Researcher: The target is the regulatory protein RecX from Thermoanaerobaculum: MGPKKAKTAHTVALELLNRRALSEDELRKKLLKRGFGSKEVEQELSRLRRAGLVSDLELARMVVRSKLQTGHGRWALRVALRQRGIDVKVSERVLAELAPEDEDGALSRALEKALRRYEGEEASLRRQKVVRYLLGRGFGLAAALRATEFLGGELDEEALVEPGNPEDVS

The starting design is a 79-residue minibinder: DEDDPLDWEIFEMEVLEFAEALAKFKGIKSEEDEKKIKKLAREELKKFKKTFSSKYYGDDVFDNILYVARRVFKKFRKK

Co-folded model of the target and the binder:
Amino acid sequence: MGPKKAKTAHTVALELLNRRALSEDELRKKLLKRGFGSKEVEQELSRLRRAGLVSDLELARMVVRSKLQTGHGRWALRVALRQRGIDVKVSERVLAELAPEDEDGALSRALEKALRRYEGEEASLRRQKVVRYLLGRGFGLAAALRATEFLGGELDEEALVEPGNPEDVS
Amino acid sequence: DEDDPLDWEIFEMEVLEFAEALAKFKGIKSEEDEKKIKKLAREELKKFKKTFSSKYYGDDVFDNILYVARRVFKKFRKK
Repeated sequence: MGPKKAKTAHTVALELLNRRALSEDELRKKLLKRGFGSKEVEQELSRLRRAGLVSDLELARMVVRSKLQTGHGRWALRVALRQRGIDVKVSERVLAELAPEDEDGALSRALEKALRRYEGEEASLRRQKVVRYLLGRGFGLAAALRATEFLGGELDEEALVEPGNPEDVS
Repeated sequence: DEDDPLDWEIFEMEVLEFAEALAKFKGIKSEEDEKKIKKLAREELKKFKKTFSSKYYGDDVFDNILYVARRVFKKFRKK
């Protein structure tokens, strides 16, 4: 790295955190990519953690809240947390904090979106598409089947286990 | 990067829950058949574990759940 008035790992870390909340792993990777040594990076992460300036637990809570609001179930929450560099132990701790009402609310929001998306579909095809939509949003099969009972129609059970993506997961 | 045993435990639980929900939906109600499906699910999970890595608990986790469930019901149907 250049020796002139180069920024410290501390200064760079604060600039990065000011732009976006980051996990420790995300911040570690960004600092290493900028050429800071591993020892310096770990010392800085430890300092920031003790100061409360980086927290995987708080980041996880923010991610979960956002995903629930946009209609995502536990599978999608776990994937989102893993993609943000949050380890499985922190993820499961945060997921254990969820009340059933939070998950039911997320399911209701996802169901509303799916019903609008497939409004013009034939009844049997509509339920199948809505179930696949809910599965793609990270909800369990039992919950998706219960939530769509009112639509009626026959489901093709073999189609439920076929590989592939739902049509819309955003 | 490293495999965490908790990732496997969560994946295993989700496959079992999916298989049970699908069995119930297919009208499989007998206690004997439910036990057989659970046994097949555990056998297929044991085979899948040999190739499992925490990376499968990412973008493809749902497809991996479906893969295992498909194998369970294919074998159940052959019986």

Where does it sit?

Modeller: Binder helices 1 and 3 cover the target's W75, L135, L141 and V161, while acidic residues on helix 1 pair with the target's R78 and R82. All structures and binding verdicts here are computed, not measured. Each mutant is compared with the reference, the best design so far. Replaced residues are the binder's, and the partners they touch are the target's.

Researcher: What about K26->M + Y57->M? K26 lies against E157, and Y57, in a loop, against W75 and R82.

Modeller: The pair is predicted to be neutral, so the reference stays. Both methionines keep those contacts, and M57 adds a backbone hydrogen bond with R82. Neither the charge nor the ring seems essential.

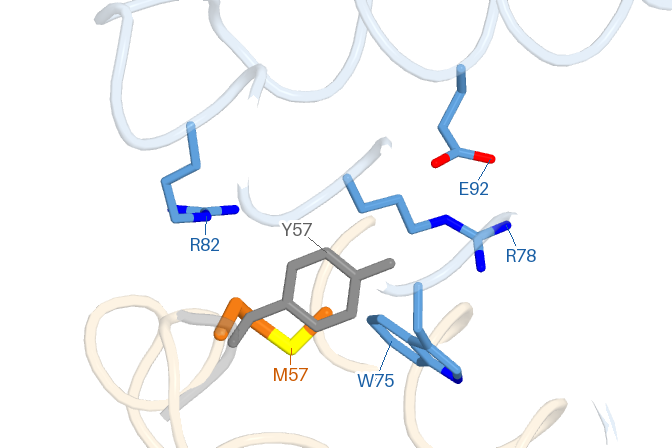
Y57->M near W75, R78 and R82, with the old side chain gray, the new one orange and target residues blue. Here and below, any dashes link polar atoms that lie close in one sampled model; the text goes by what most predictions agree on, which may be fewer bonds.

Researcher: And E14->Q + R70->N? E14 hydrogen-bonds to W75 and forms a salt bridge with R78, while R70 touches V161 and P163.

Modeller: This mutant is predicted to destabilize the complex. Q14 loses the bridge and only grazes W75, and N70 keeps just V161. The missing negative charge is a plausible cause, though either replacement could contribute.

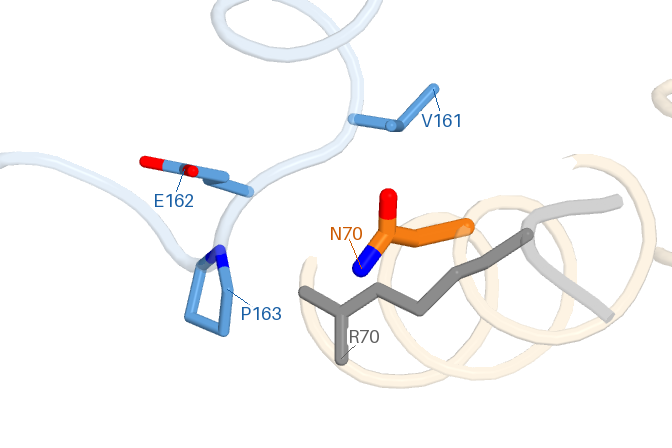
R70->N beside V161, E162 and P163.

Researcher: F18 rests on L141, and F62 on L135. What does F18->Y + F62->S do?

Modeller: It is predicted to be strongly deleterious. No reliable binding pose emerges, so contacts cannot explain it. Serine would strip away hydrophobic surface, but the two effects cannot be separated here.

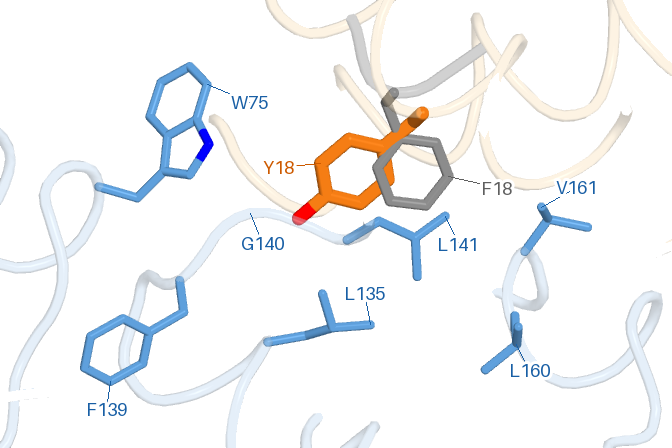
F18->Y overlaid on the reference pose, near W75, L135, L141 and L160.

Researcher: How about E14->A + V61->A? Both original residues touch W75, and E14 also pairs with R78.

Modeller: A large destabilization is predicted, with the binder's placement uncertain. Alanines would remove a salt bridge and uncover part of the tryptophan, which may be too much together.

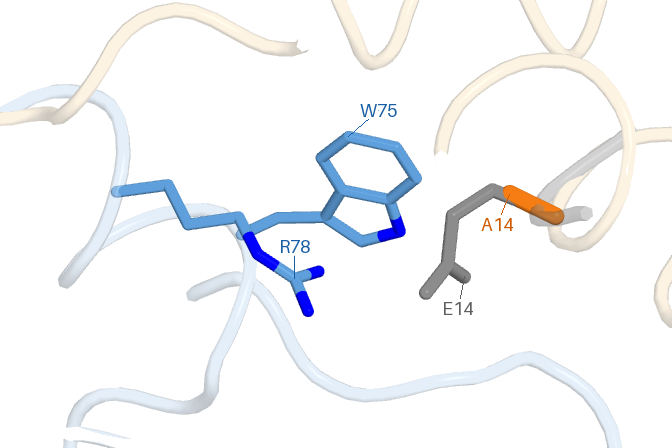
E14->A overlaid on the reference pose, beside W75 and R78.

Researcher: Consider D7->E + F25->Y. D7 pairs with R82 and touches V88, and F25 lies on L145 and L155.

Modeller: These are predicted to stabilize the complex, and both enter the reference. E7 retains its partners. Y25 preserves the packing and hydrogen-bonds to the L155 backbone. That bond may help, although the longer acid could share the credit.

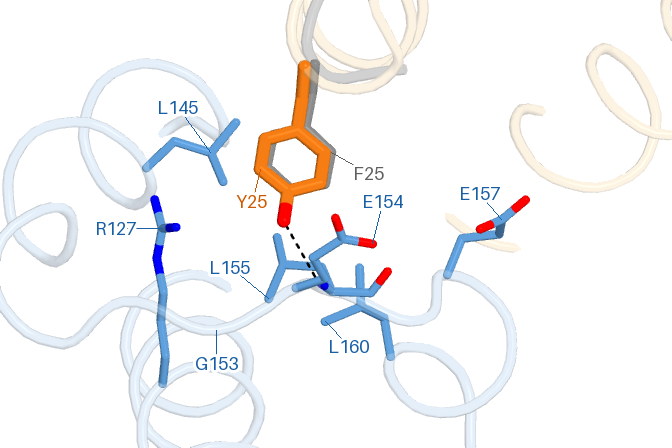
F25->Y among R127, L145, L155 and L160.

Researcher: What of E32->K + K79->S? Neither binder residue, in helix 2 and at the tail respectively, contacts the target consistently.

Modeller: The prediction is neutral. The new residues also lack lasting contacts, probably explaining why their charges matter little.

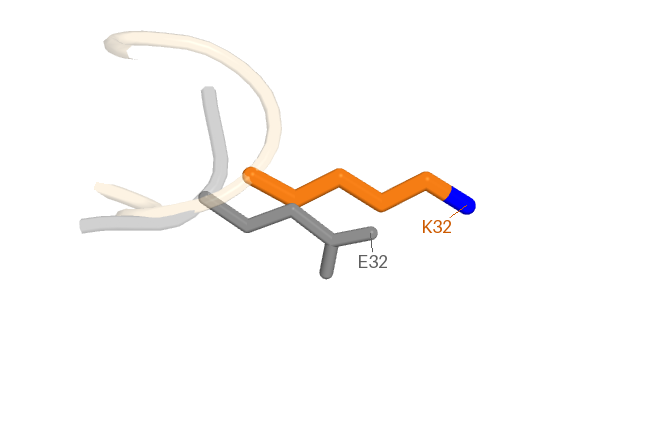
E32->K, with no target residue close enough to draw.

Researcher: In helix 3, F62 now touches W75, L135 and G136, and R70 touches V161. What follows from F62->M + R70->K?

Modeller: No real change is predicted. M62 keeps only W75, and binder L22 leaves L141, but K70 adds a salt bridge to E158. Gains and losses may cancel.

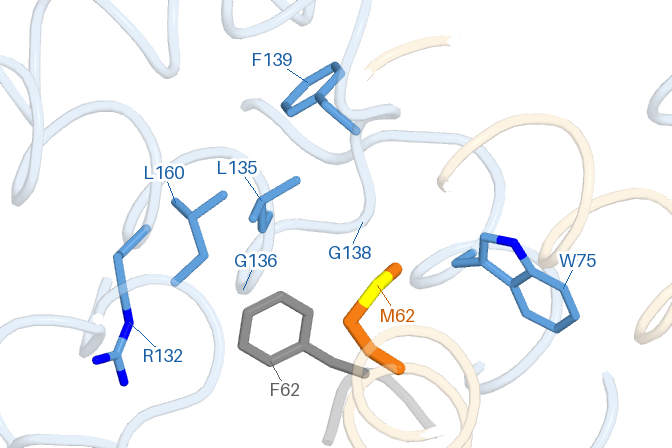
F62->M near W75, L135 and G136.

Researcher: And V61->L + L66->K, where V61 meets W75 and L66 meets V161?

Modeller: Again the predicted effect is neutral. L61 scarcely reaches W75. K66 still lies on V161 and hydrogen-bonds to the E162 backbone, but repulsion from nearby R132 may offset that.

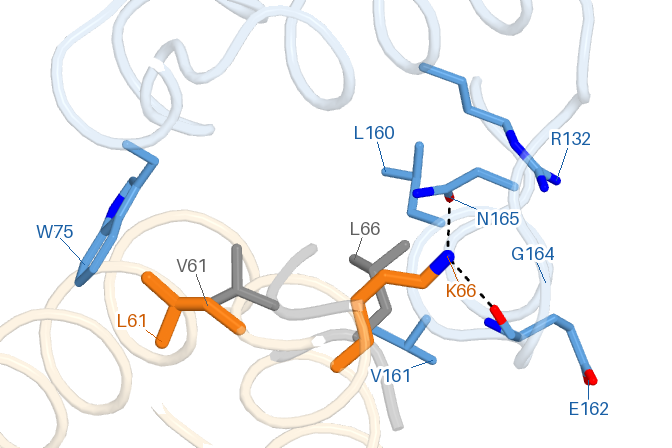
V61->L + L66->K near W75, R132, V161 and E162.

Researcher: Take L22->I + K74->R. L22 contacts L141 and E157, while binder K74 has no regular partner.

Modeller: The combination is predicted to be deleterious. R74 gains a salt bridge with E158, but I22 trades E157 for V161, and binder F62 loses G136. Isoleucine branches close to the backbone and may fit this helical position less well.

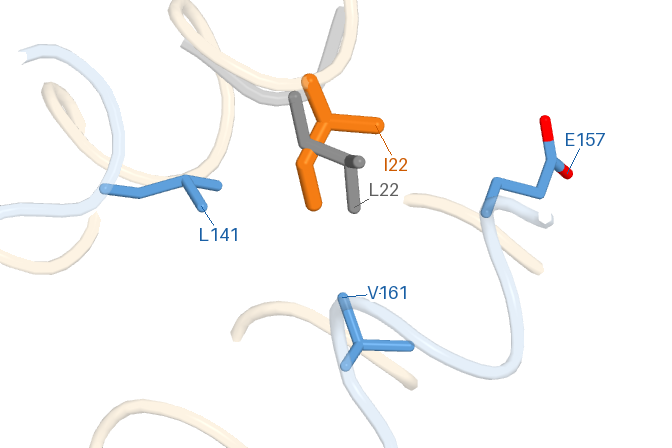
L22->I beside L141, E157 and V161.

Researcher: What happens with A21->I + F62->N? A21 sits against L141 and A142, and F62 against W75, L135 and G136.

Modeller: The complex is predicted to be destabilized. I21 keeps its neighbours. N62 touches L135 and hydrogen-bonds to its backbone, but loses W75 and G136. An amide probably replaces hydrophobic packing poorly, though crowding at 21 is also possible.

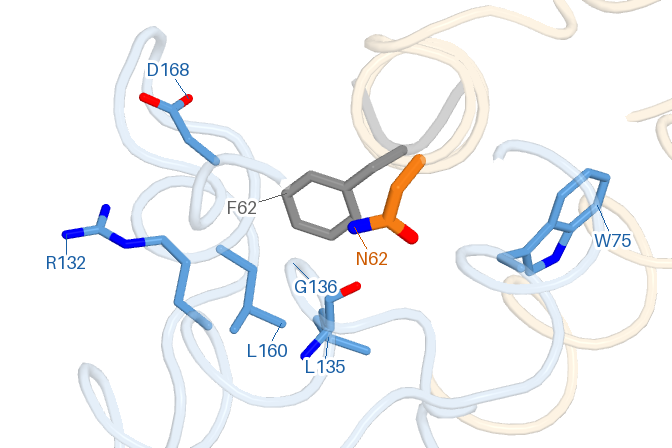
F62->N near W75, L135 and G136.

Researcher: How does L6->F + F62->Q fare? L6 touches V88 and K89, and F62 has those same partners.

Modeller: It is predicted to be deleterious too. F6 extends to E92, while Q62 offers only a hydrogen bond to the L135 backbone. Taken with the asparagine mutant, this suggests position 62 prefers a nonpolar side chain.

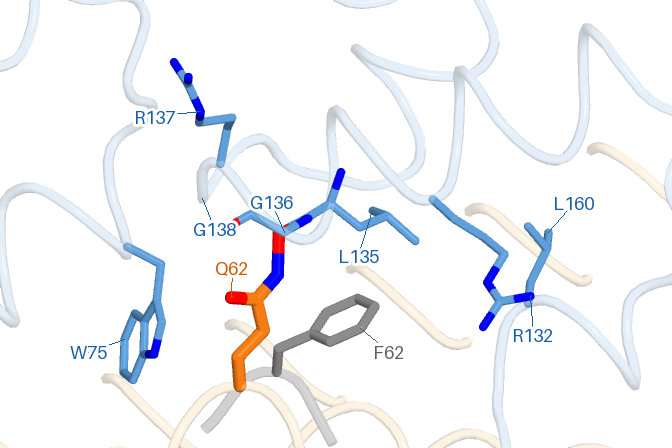
F62->Q near W75, L135 and G136.

Researcher: Y25 packs against L145 and L155 and bonds to the L155 backbone, and V61 touches W75. What about Y25->L + V61->I?

Modeller: This is predicted to be neutral. I61 stays on W75. L25 loses the hydrogen bond but keeps the packing and reaches E157, although binder K26 and R77 lose their salt bridges there. Hydrophobic bulk at 25 may matter more than the hydroxyl.

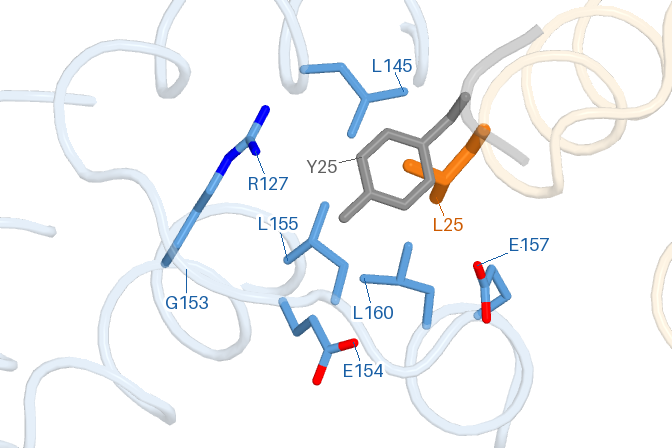
Y25->L among L145, L155 and E157.

Researcher: And F18->W + A21->Q? F18 lies on L135 and L141, and A21 on L141 and A142.

Modeller: They are predicted to destabilize the complex severely, and no dependable pose remains. Enlarging both residues around L141 may overcrowd the patch, but there are no contacts to confirm that.

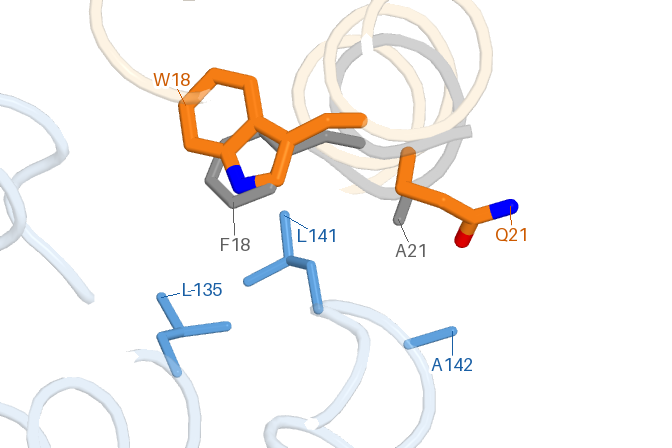
F18->W + A21->Q near L135, L141 and A142.

Researcher: What does F62->L + R70->K give? F62 still touches W75, L135 and G136, and R70 touches V161.

Modeller: This mutant is predicted to be beneficial and becomes the reference. L62 rests on L135, and K70 on V161. The earlier methionine mutant also carried K70, so leucine makes the difference between them. Its shape may suit L135, though the contacts show no obvious gain.

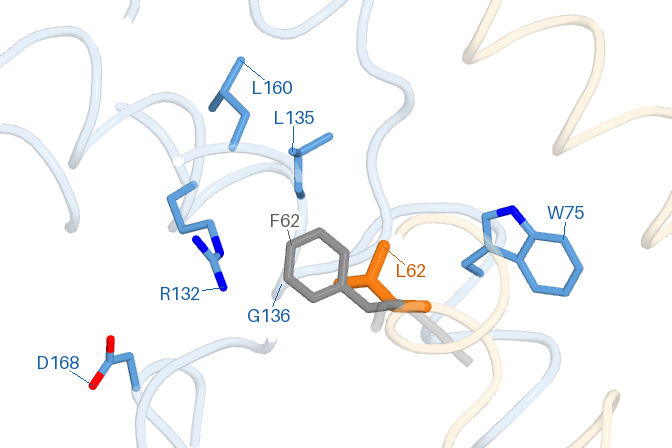
F62->L near W75, L135 and G136.

Researcher: Consider E14->D + F18->Y. E14 engages W75 and R78, and F18 touches L135 and L141.

Modeller: Stabilization is predicted, and both are carried forward. D14 releases W75 but holds the R78 bridge. Y18 adds packing on W75 and a hydrogen bond to the L160 backbone. Binder L22 and Y25 also reach L160, and Y25 bonds to R127. The shorter acid may make room for tyrosine, whose earlier poor showing may reflect the accompanying S62.

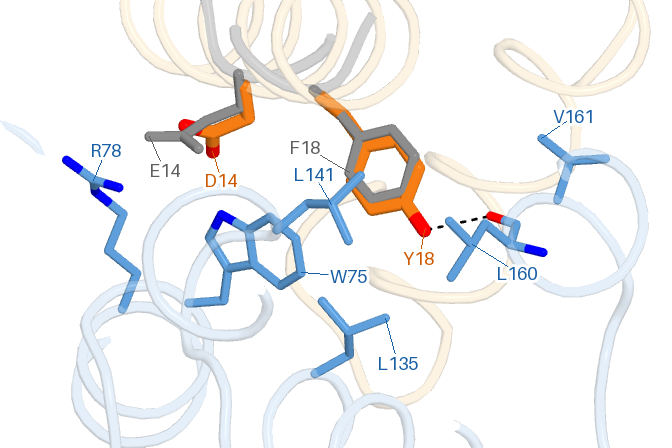
E14->D + F18->Y near W75, R78, L141 and L160.

Researcher: L22 now contacts E157 and L160, and binder F73 contacts E157. What of L22->I + F73->L?

Modeller: The predicted effect is strongly deleterious. I22 shifts to L141 and V161, L73 merely brushes V161, and binder Y25 loses its R127 bond. Both replacements let go of E157, perhaps loosening the grip on the target helix carrying it.

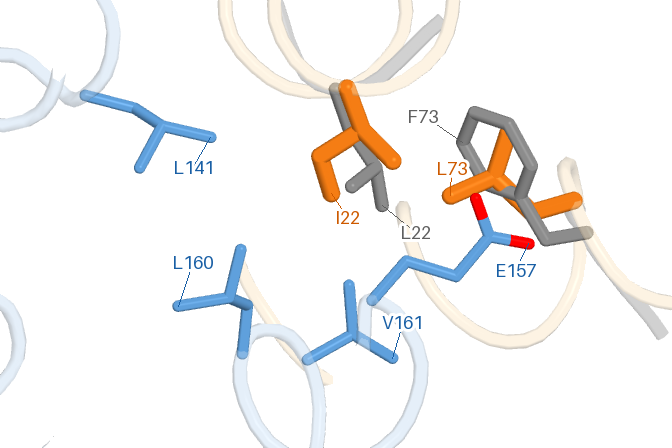
L22->I + F73->L near L141, E157, L160 and V161.

Researcher: And D14->M + K55->P? D14 pairs with R78, while K55, in a loop, only skims R82.

Modeller: These are predicted to destabilize the complex. M14 packs against W75 without the salt bridge, P55 has no steady partner, and binder Y25 loses R127 and L160. Packing probably cannot substitute for the charge, though proline may also disturb the loop.

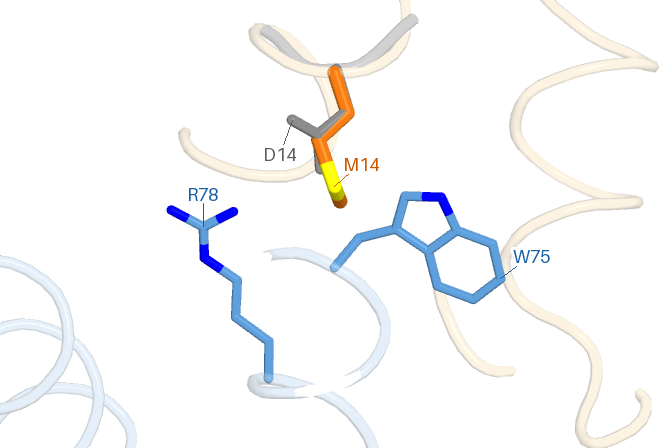
D14->M beside W75 and R78.

Researcher: Which design comes out best?

Modeller: The one carrying D7->E + E14->D + F18->Y + F25->Y + F62->L + R70->K, predicted to be far better than the start, with a confidently modelled interface: DEDDPLEWEIFEMDVLEYAEALAKYKGIKSEEDEKKIKKLAREELKKFKKTFSSKYYGDDVLDNILYVAKRVFKKFRKK

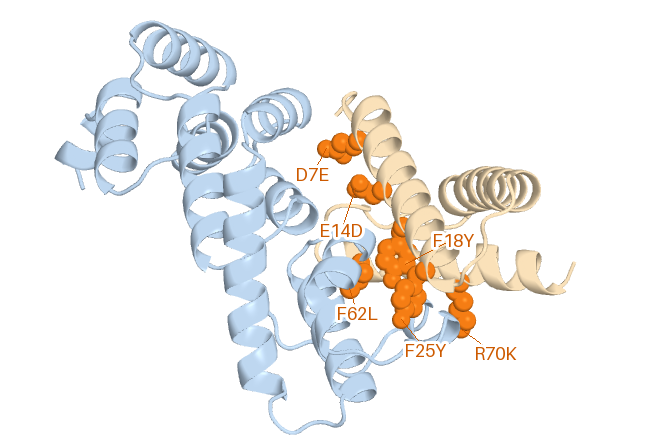
The final complex, with the target pale blue, the binder pale orange and changed side chains as orange spheres.

Researcher: So what does this target want from a binder?

Modeller: The predictions favor a hydrophobic centre flanked by salt bridges. Acids at binder positions 7 and 14 meet the target's R82 and R78. Tyrosines at 18 and 25 cover the target's leucines and hydrogen-bond to its backbone, although leucine is tolerated at 25. Leucine at 62 suits the target's L135, a small alanine at 21 fits against L141 and A142, and leucine at 22 and phenylalanine at 73 lie along E157.

They disfavor uncharged residues at 14, polar ones at 62, larger ones at 21 and isoleucine at 22. Each of those comes paired with another replacement, so these warnings are inferences from recurring patterns.